# A minibinder interface with a bacterial DUF4399 domain-containing protein

The target was a bacterial DUF4399 domain-containing protein.

Target sequence: MKPFALLVLVAVISCKKKEYTGKVWFSEPSDKAEVTSPVKFGMQVEGMTVKPAGAIEEGTGHFHILINKEAIAAGQVVINDEFHKHYGKGQTEDTIDLKPGDYRITLQFADGAHVSYGSAWSQTISLKVKAKAAGGEEE

Starting minibinder sequence: SPMSEAAEEAAAALLAESGFDDEEIRDYRRAFRIVRREYERSPEIRRQVDAMSPQERARLVHRVMGVLEQW

The two are predicted to dock like this:
């Protein structure tokens, strides 16, 4: 017990920062897509592994979807509100209700403490959400 | 003390505001208590933790969580 906890802390304190090469992107929708609500988002990463939030583990993270917000600078915490959707259970997809309009949607990768990996680990797409056909009609 | 019970409670409250659920906060608290125990017992750990910013201390606890999850 005692030697284990000390060894763990020494190892964690001594850990050096590593650089990772990769990318994040929306598998759907495509950039400049025209869609109706609710909107399905697929989220992908290469170069790191998706893991739930909480623990900070090397080479891991989780997704945030930012509605009409730009990529979050590296080292900043991504807040959680109606414009900053947080996928802290390691989700790689979601369906979001969006009012009709034009959007800039950002996918941001962040570590287990919700700290952004910066713009190199982000993608911003343009999206047009169209109004549904006049209500009440079947098709 | 940066690892006091009051510091633990403040950190847990911030996690709740940041969207962490009860299970994640429980795991964070377990990791926090391990760091506190070693802080109290080891002059070397105390020196290193005292030199950290609040943000670095929080990241230390989150990294200890990761080691514990592998067990």
């Amino acid at each position: 017990m005692k030697p284990f906890a000390l060894l763990v802390l020494v190892a964690v304190i001594s850990c050096k920062k590593k650089e990772y090469t990769g990318k994040v992107w929306f598998s759907e929708p495509s950039d400049k897509a025209e869609v109706t609500s609710p909107v399905k988002f697929g989220m992908q990463v290469e170069g790191m592994t998706v893991k739930p939030a909480g623990a900070i583990e090397e080479g891991t993270g989780h997704f945030h979807i930012l509605i009409n917000k730009e990529a979050i600078a590296a080292g900043q915490v991504v807040i959680n509100d109606e414009f900053h959707k947080h996928y802290g259970k390691g989700q790689t997809e979601d369906t979001i209700d969006l009012k009709p309009g034009d959007y800039r949607i950002t996918l941001q990768f962040a570590d287990g403490a919700h700290v952004s990996y910066g713009s190199a680990w982000s993608q911003t797409i343009s999206l047009k959400v169209k109004a549904k056909a006049a209500g009440g009609e079947e098709e | 003390s940066p690892m006091s019970e009051a510091a633990e409670e403040a950190a847990a409250a911030l996690l709740a505001e940041s969207g962490f659920d009860d299970e994640e906060i429980r795991d964070y608290r377990r990791a926090f208590r391990i760091v506190r125990r070693e802080y109290e017992r080891s002059p070397e750990i105390r020196r290193q933790v005292d030199a950290m910013s609040p943000q670095e201390r929080a990241r230390l606890v989150h990294r200890v969580m990761g080691v514990l999850e592998q067990w």

All structures and effects on binding described here were predicted by computation, and none was measured.

## Binder positions 63 and 20

The first candidate carried R63I. Arg63, in the binder's fourth helix, lay against target Val12 and Ile56. In silico, the mutation lowered affinity for the target, and the starting design remained the incumbent, the design to beat. No reliable pose emerged. Isoleucine suits such nonpolar neighbours in principle, but may have lacked the reach to join them.

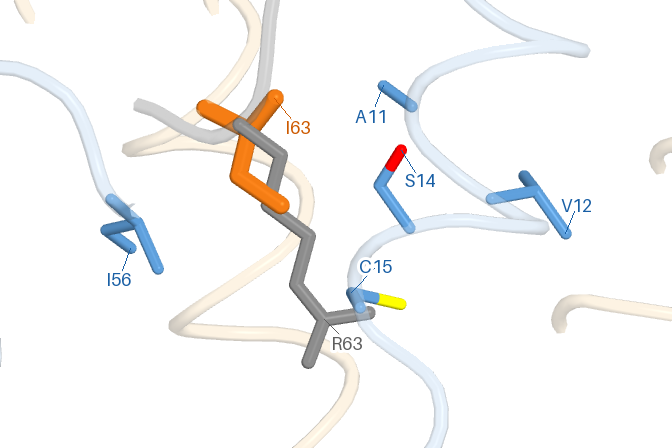
R63I near target Val12, Cys15 and Ile56, with the old side chain gray, the new one orange and target residues blue. The close-ups each come from a single predicted structure, whose polar contacts are dashed; the text counts only contacts that most of the models share.

R63K put another positively charged side chain in place of the same arginine beside target Val12 and Ile56. It was expected to weaken the complex and was set aside. The binder could not be placed with confidence, but charge alone seemed insufficient, perhaps because lysine lacks arginine's broad, hydrogen-bonding guanidinium group.

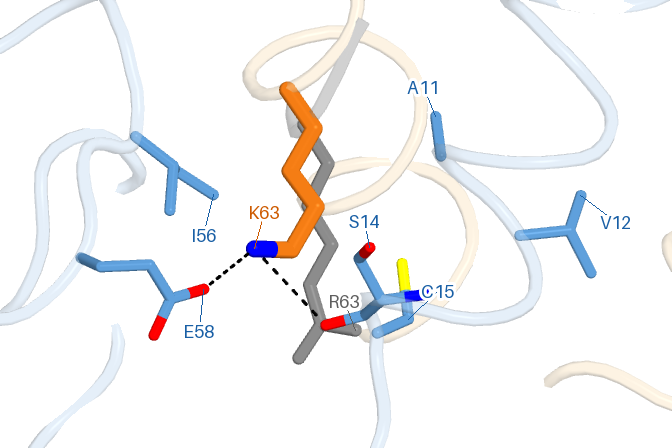
R63K near target Val12, Cys15, Ile56 and Glu58.

F20E introduced an acid into a binder loop where Phe20 rested on target Ala53, Gly54 and His114. The mutation yielded a binder predicted to be about equivalent to the incumbent, and it was not kept. Its contacts were uncertain, although the result suggested that the aromatic ring was dispensable.

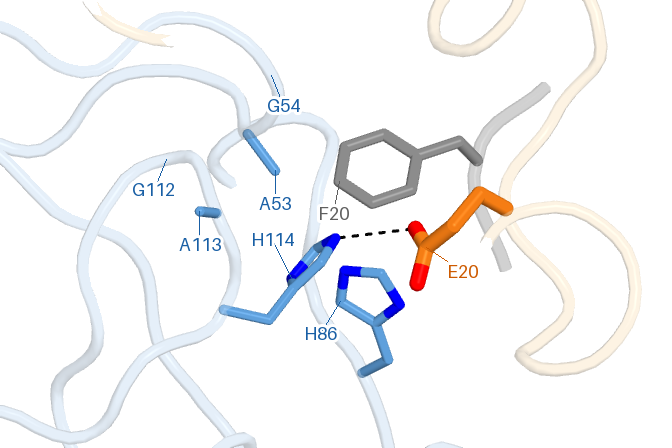
F20E beside target Ala53, Gly54 and His114.

## The binder's fourth helix and tail

V67L enlarged a fourth-helix valine that touched Val8 in the target's N-terminal helix. Computed affinity fell, and valine stayed. There was no dependable pose to explain the loss; possibly the longer leucine fitted poorly where the helices met.

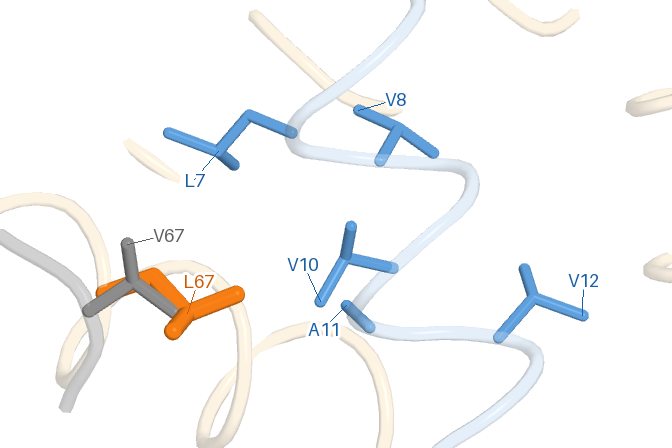
V67L facing target Val8, Ala11 and Val12.

M65W placed an indole ring in the fourth helix, where Met65 lay over Gly54 and Ala55 of a target loop. The mutation was expected to strengthen the complex, and this candidate became the incumbent. Trp65 kept both partners, while binder Arg63 gained a hydrogen bond to the backbone of target Val12. Glycine and alanine leave a loop's backbone accessible, and a flat ring may have covered it better than a flexible methionine.

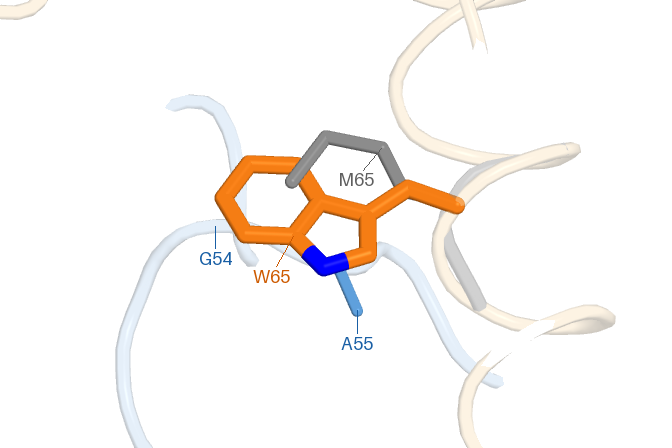
M65W beside target Gly54 and Ala55.

On the M65W background, W71Q exchanged the binder's terminal tryptophan, which leaned on target Phe4, for a polar amide. Predicted binding was about the same, and the mutation was not carried forward. Gln71 still met Phe4, which may explain the tolerance. Elsewhere, binder Phe20 parted from target His114 and binder Asp21 lost its salt bridge to target Lys89, at little apparent cost.

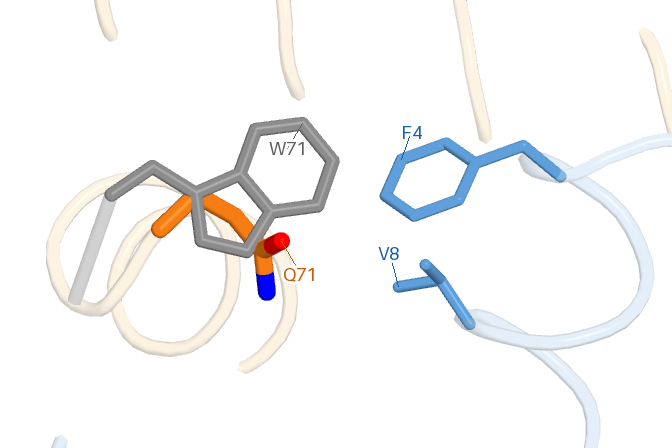
W71Q next to target Phe4 and Val8.

H62L replaced a fourth-helix histidine that nestled against target Ile56 and Ala113. His62 also hydrogen-bonded to the backbone of target Gly54, and its own backbone bonded to that of Ile56. In silico, affinity dropped sharply, so histidine was retained. No trustworthy pose was found. Leucine's side chain cannot form hydrogen bonds, and losing that ability may have unsettled the neighbouring backbone pairing too.

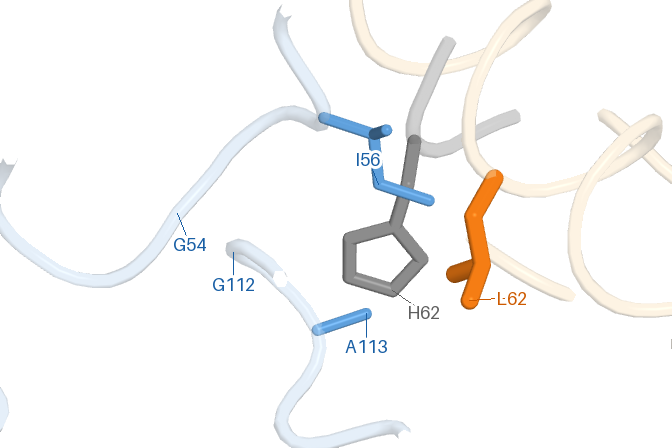
H62L among target Gly54, Ile56, Gly112 and Ala113.

## The binder's second and fourth helices

I34F altered a second-helix isoleucine that only grazed target Ala5. The mutation was expected to strengthen the complex greatly, and it joined M65W in the incumbent. Phe34 reached Ala5, Val8 and Leu9, a nonpolar face of the target helix, probably filling space that isoleucine had left open. Binder Leu60 gained target Ile13, and binder Arg63 gained target Cys15. In exchange, binder Val35 and Leu60 released target Leu9, and binder Val64 released target Val12.

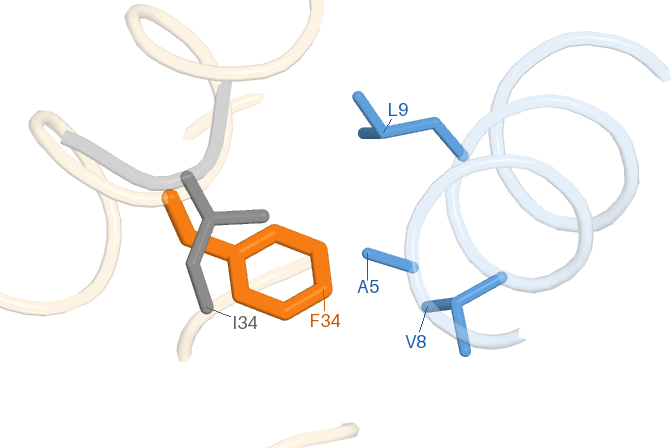
I34F facing target Ala5, Val8 and Leu9.

R63Y changed an arginine that by now touched target Val12, Cys15 and Ile56 and hydrogen-bonded to the Val12 backbone. Applied to the double mutant, it yielded a much looser binder in the prediction and was rejected. Tyr63 kept only Ile56, and the pose shifted, with binder Phe34 leaving target Ala5 and Leu9 for Phe4. The rigid ring apparently could not reproduce arginine's link between the target's helix and loop.

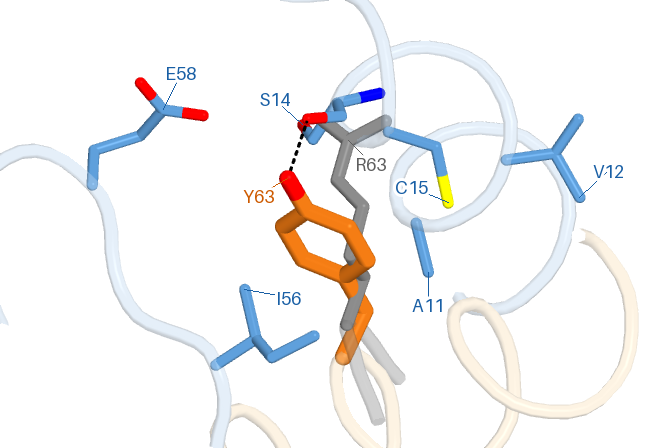
R63Y near target Val12, Cys15 and Ile56.

E24Y substituted tyrosine for a second-helix glutamate that formed a salt bridge with target Lys89. Modelled affinity declined, and the incumbent stood. Tyr24 lay against target Gly54 and hydrogen-bonded to His114, but binder Phe20 lost target Ala53 and Gly54, and binder Arg59 lost target Ile56. The new contacts presumably did not repay the missing charge pair and the disturbed packing.

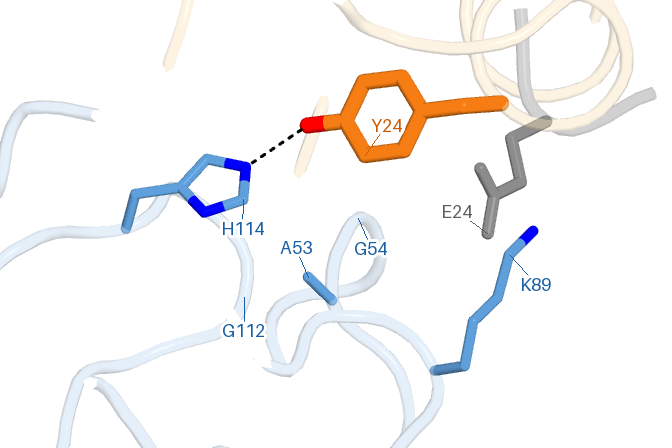
E24Y with target Gly54, Lys89 and His114.

R59M removed the charge from a fourth-helix position where arginine paired with target Asp111 and lay along Ile56. It was expected to weaken the complex severely and was dropped. The pose was unresolved. Methionine can mimic arginine's nonpolar stem but cannot form a salt bridge, which pointed to the Asp111 pairing as the likely loss.

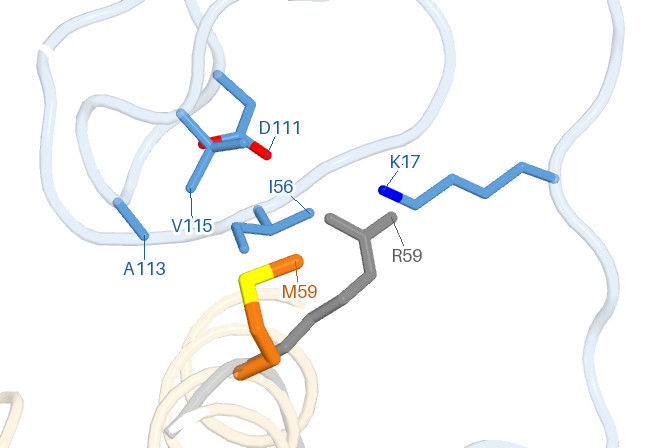
R59M near target Lys17, Ile56 and Asp111.

G66S added a small polar side chain to the fourth helix, where Gly66 just brushed target Ala55 and Glu57. The result was a looser predicted binder, so glycine stayed. Ser66 made only glancing contact with target Ala55, Ile56 and Glu57, while binder Arg63 lost target Cys15. Even a small addition may have hindered the loop's close approach.

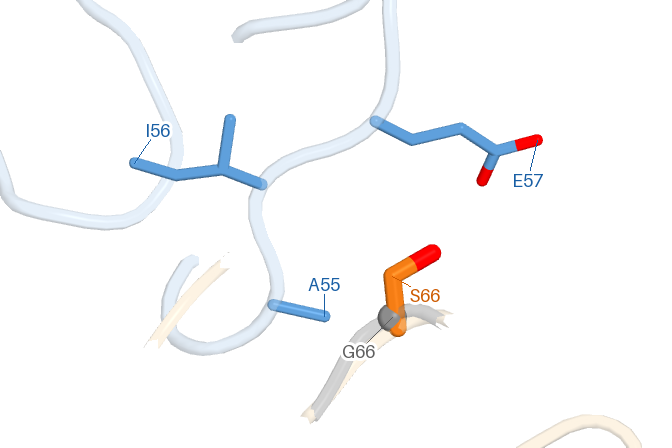
G66S alongside target Ala55, Ile56 and Glu57.

## Around target Leu6 and Leu9

I45A shortened a residue in the binder's third helix that sat against target Leu6 and Leu9. In silico, the mutation lowered affinity, and it was not adopted. Ala45 scarcely reached Leu9. Binder Phe34 also lost target Leu9, binder Leu60 lost target Ile13, and binder Arg63 lost its hydrogen bond to target Val12, suggesting that Ile45 helped seat the whole target helix.

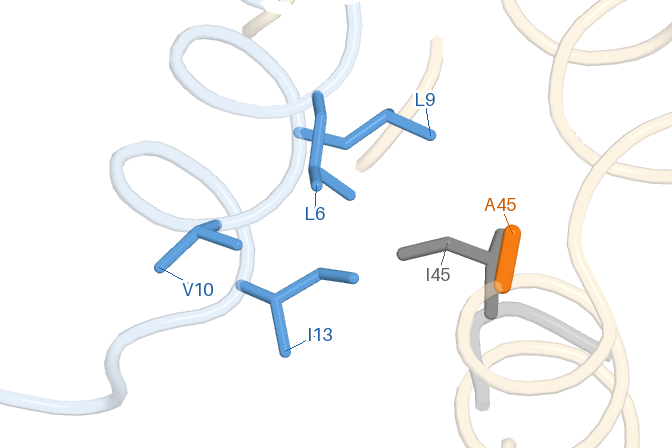
I45A facing target Leu6, Leu9 and Ile13.

E38W brought a large aromatic group to the second helix, where Glu38 contacted target Ala5 and Leu9. It was expected to leave the strength of the complex essentially unchanged, and the incumbent was kept. Trp38 touched target Lys2, Leu6 and Leu9, but binder Phe34 lost target Val8 and binder Arg59 came near the like-charged target Lys17. Gains and losses may have cancelled.

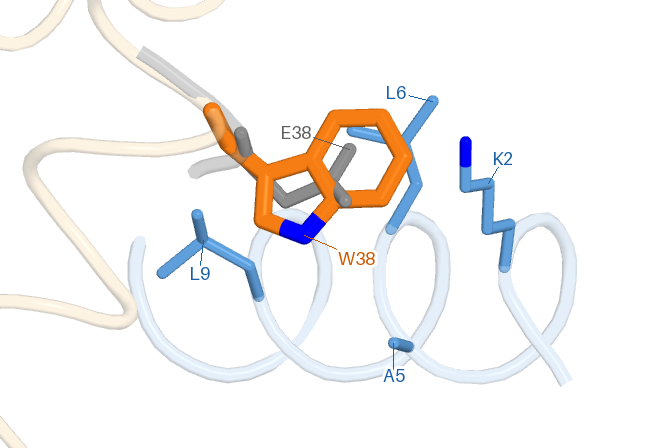
E38W beside target Lys2, Ala5, Leu6 and Leu9.

I45F put a ring in place of the binder isoleucine that met target Leu6 and Leu9. This yielded a far looser binder by computation and was discarded. No credible pose was obtained. Taken with I45A, the result implied a site selective for size and shape, where alanine was too small and phenylalanine too bulky.

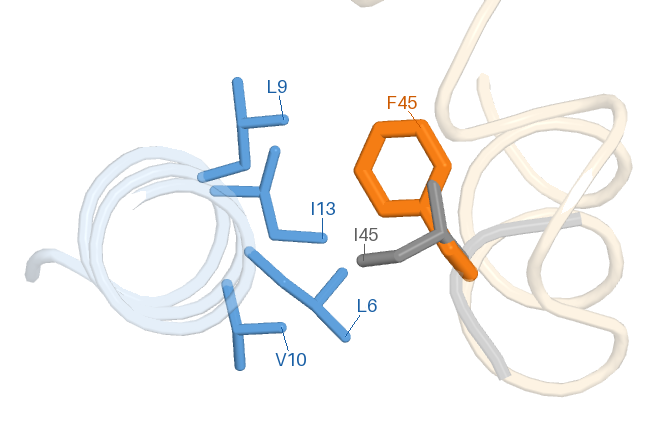
I45F facing target Leu6, Leu9, Val10 and Ile13.

## Along the target loop bearing Ile56

R63F replaced the binder arginine that bridged target Val12, Cys15 and Ile56 and bonded to the Val12 backbone. Predicted affinity fell, and arginine was retained. In a shifted pose, Phe63 settled on target Leu7 and Ala11, and binder Phe34 again traded target Ala5 and Leu9 for Phe4. With isoleucine, lysine, tyrosine and phenylalanine all falling short, the site appeared to favor arginine's combination of length and hydrogen-bonding geometry.

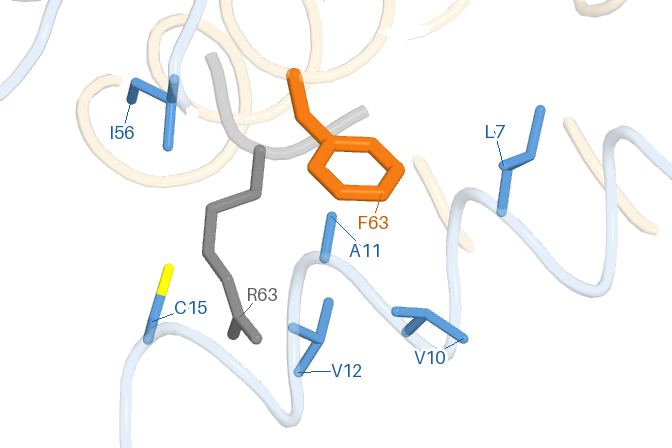
R63F among target Leu7, Ala11, Val12 and Ile56.

H62L was then tried with Phe34 present, again removing the histidine that bonded to the backbone of target Gly54 and Ile56 and touched Ala113. It was expected to weaken the complex greatly and was rejected. The pose was once more uncertain. Better packing on the target helix seemingly could not replace this hold on the loop.

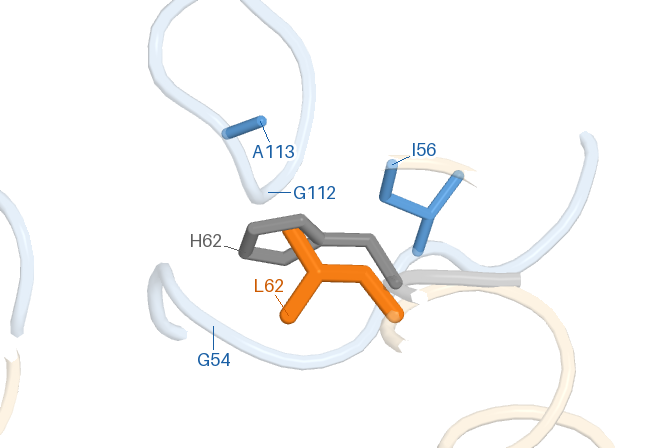
H62L with target Gly54, Ile56 and Ala113.

E69W exchanged a fourth-helix glutamate that sat close to the like charge of target Glu57. The mutation yielded a much looser binder in the model, leaving the incumbent in place. Trp69 found no lasting target contact. Binder Val64 regained target Val12, but binder Arg63 lost both its hydrogen bond to Val12 and its contact with target Cys15. That disturbance may have outweighed any relief of repulsion, although the contacts did not fully explain so large a loss.

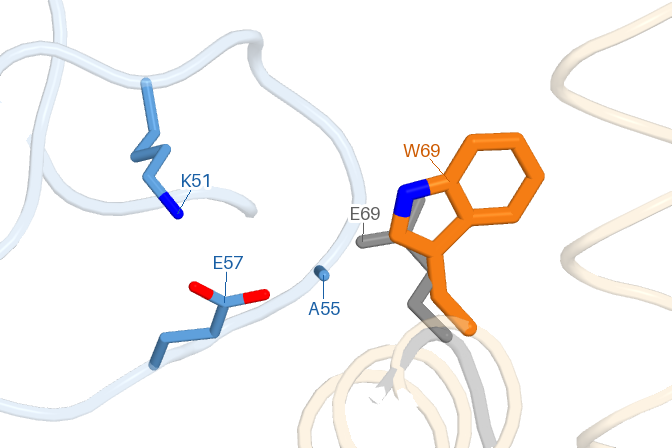
E69W near target Lys51, Ala55 and Glu57.

## The interface as a whole

The best design carried I34F and M65W. It was predicted to bind far better than the starting design, and its interface was modelled with confidence.

Final minibinder sequence: SPMSEAAEEAAAALLAESGFDDEEIRDYRRAFRFVRREYERSPEIRRQVDAMSPQERARLVHRVWGVLEQW

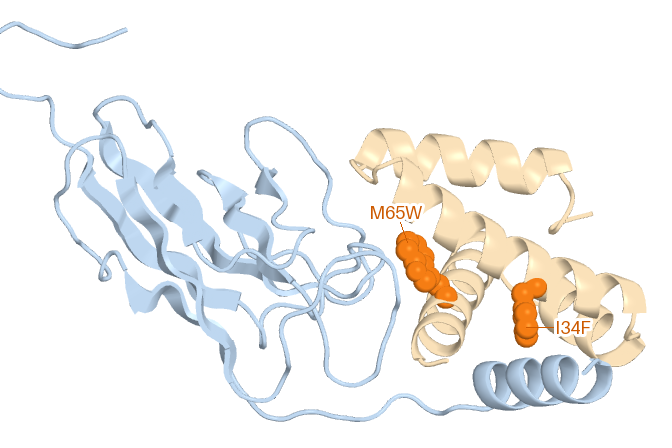
The whole final complex, with the target pale blue, the binder pale orange and the side chains introduced by I34F and M65W as orange spheres.

The predictions favored a binder that held both the target's N-terminal helix and its nearby loops. Against the helix, they favored nonpolar side chains of fitting size: phenylalanine at binder position 34 across target Ala5, Val8 and Leu9, and isoleucine at 45 against Leu6 and Leu9. Valine was preferred to leucine at 67, opposite target Val8.

At the loops, the favored binder residues were His62 for hydrogen bonds to the target backbone, Arg59 and Glu24 for salt bridges to target Asp111 and Lys89, and the broad Trp65 over target Gly54 and Ala55. Binder Arg63 joined the helix and loop regions, and no substitute tested matched it.

Binder positions 20, 38 and 71 each tolerated the one mutation tried, without benefit. By these predictions, the changes to avoid were trading the polar anchors at 24, 59, 62 and 63 for nonpolar or aromatic groups, shrinking or enlarging Ile45, and adding bulk at 66, 67 or 69.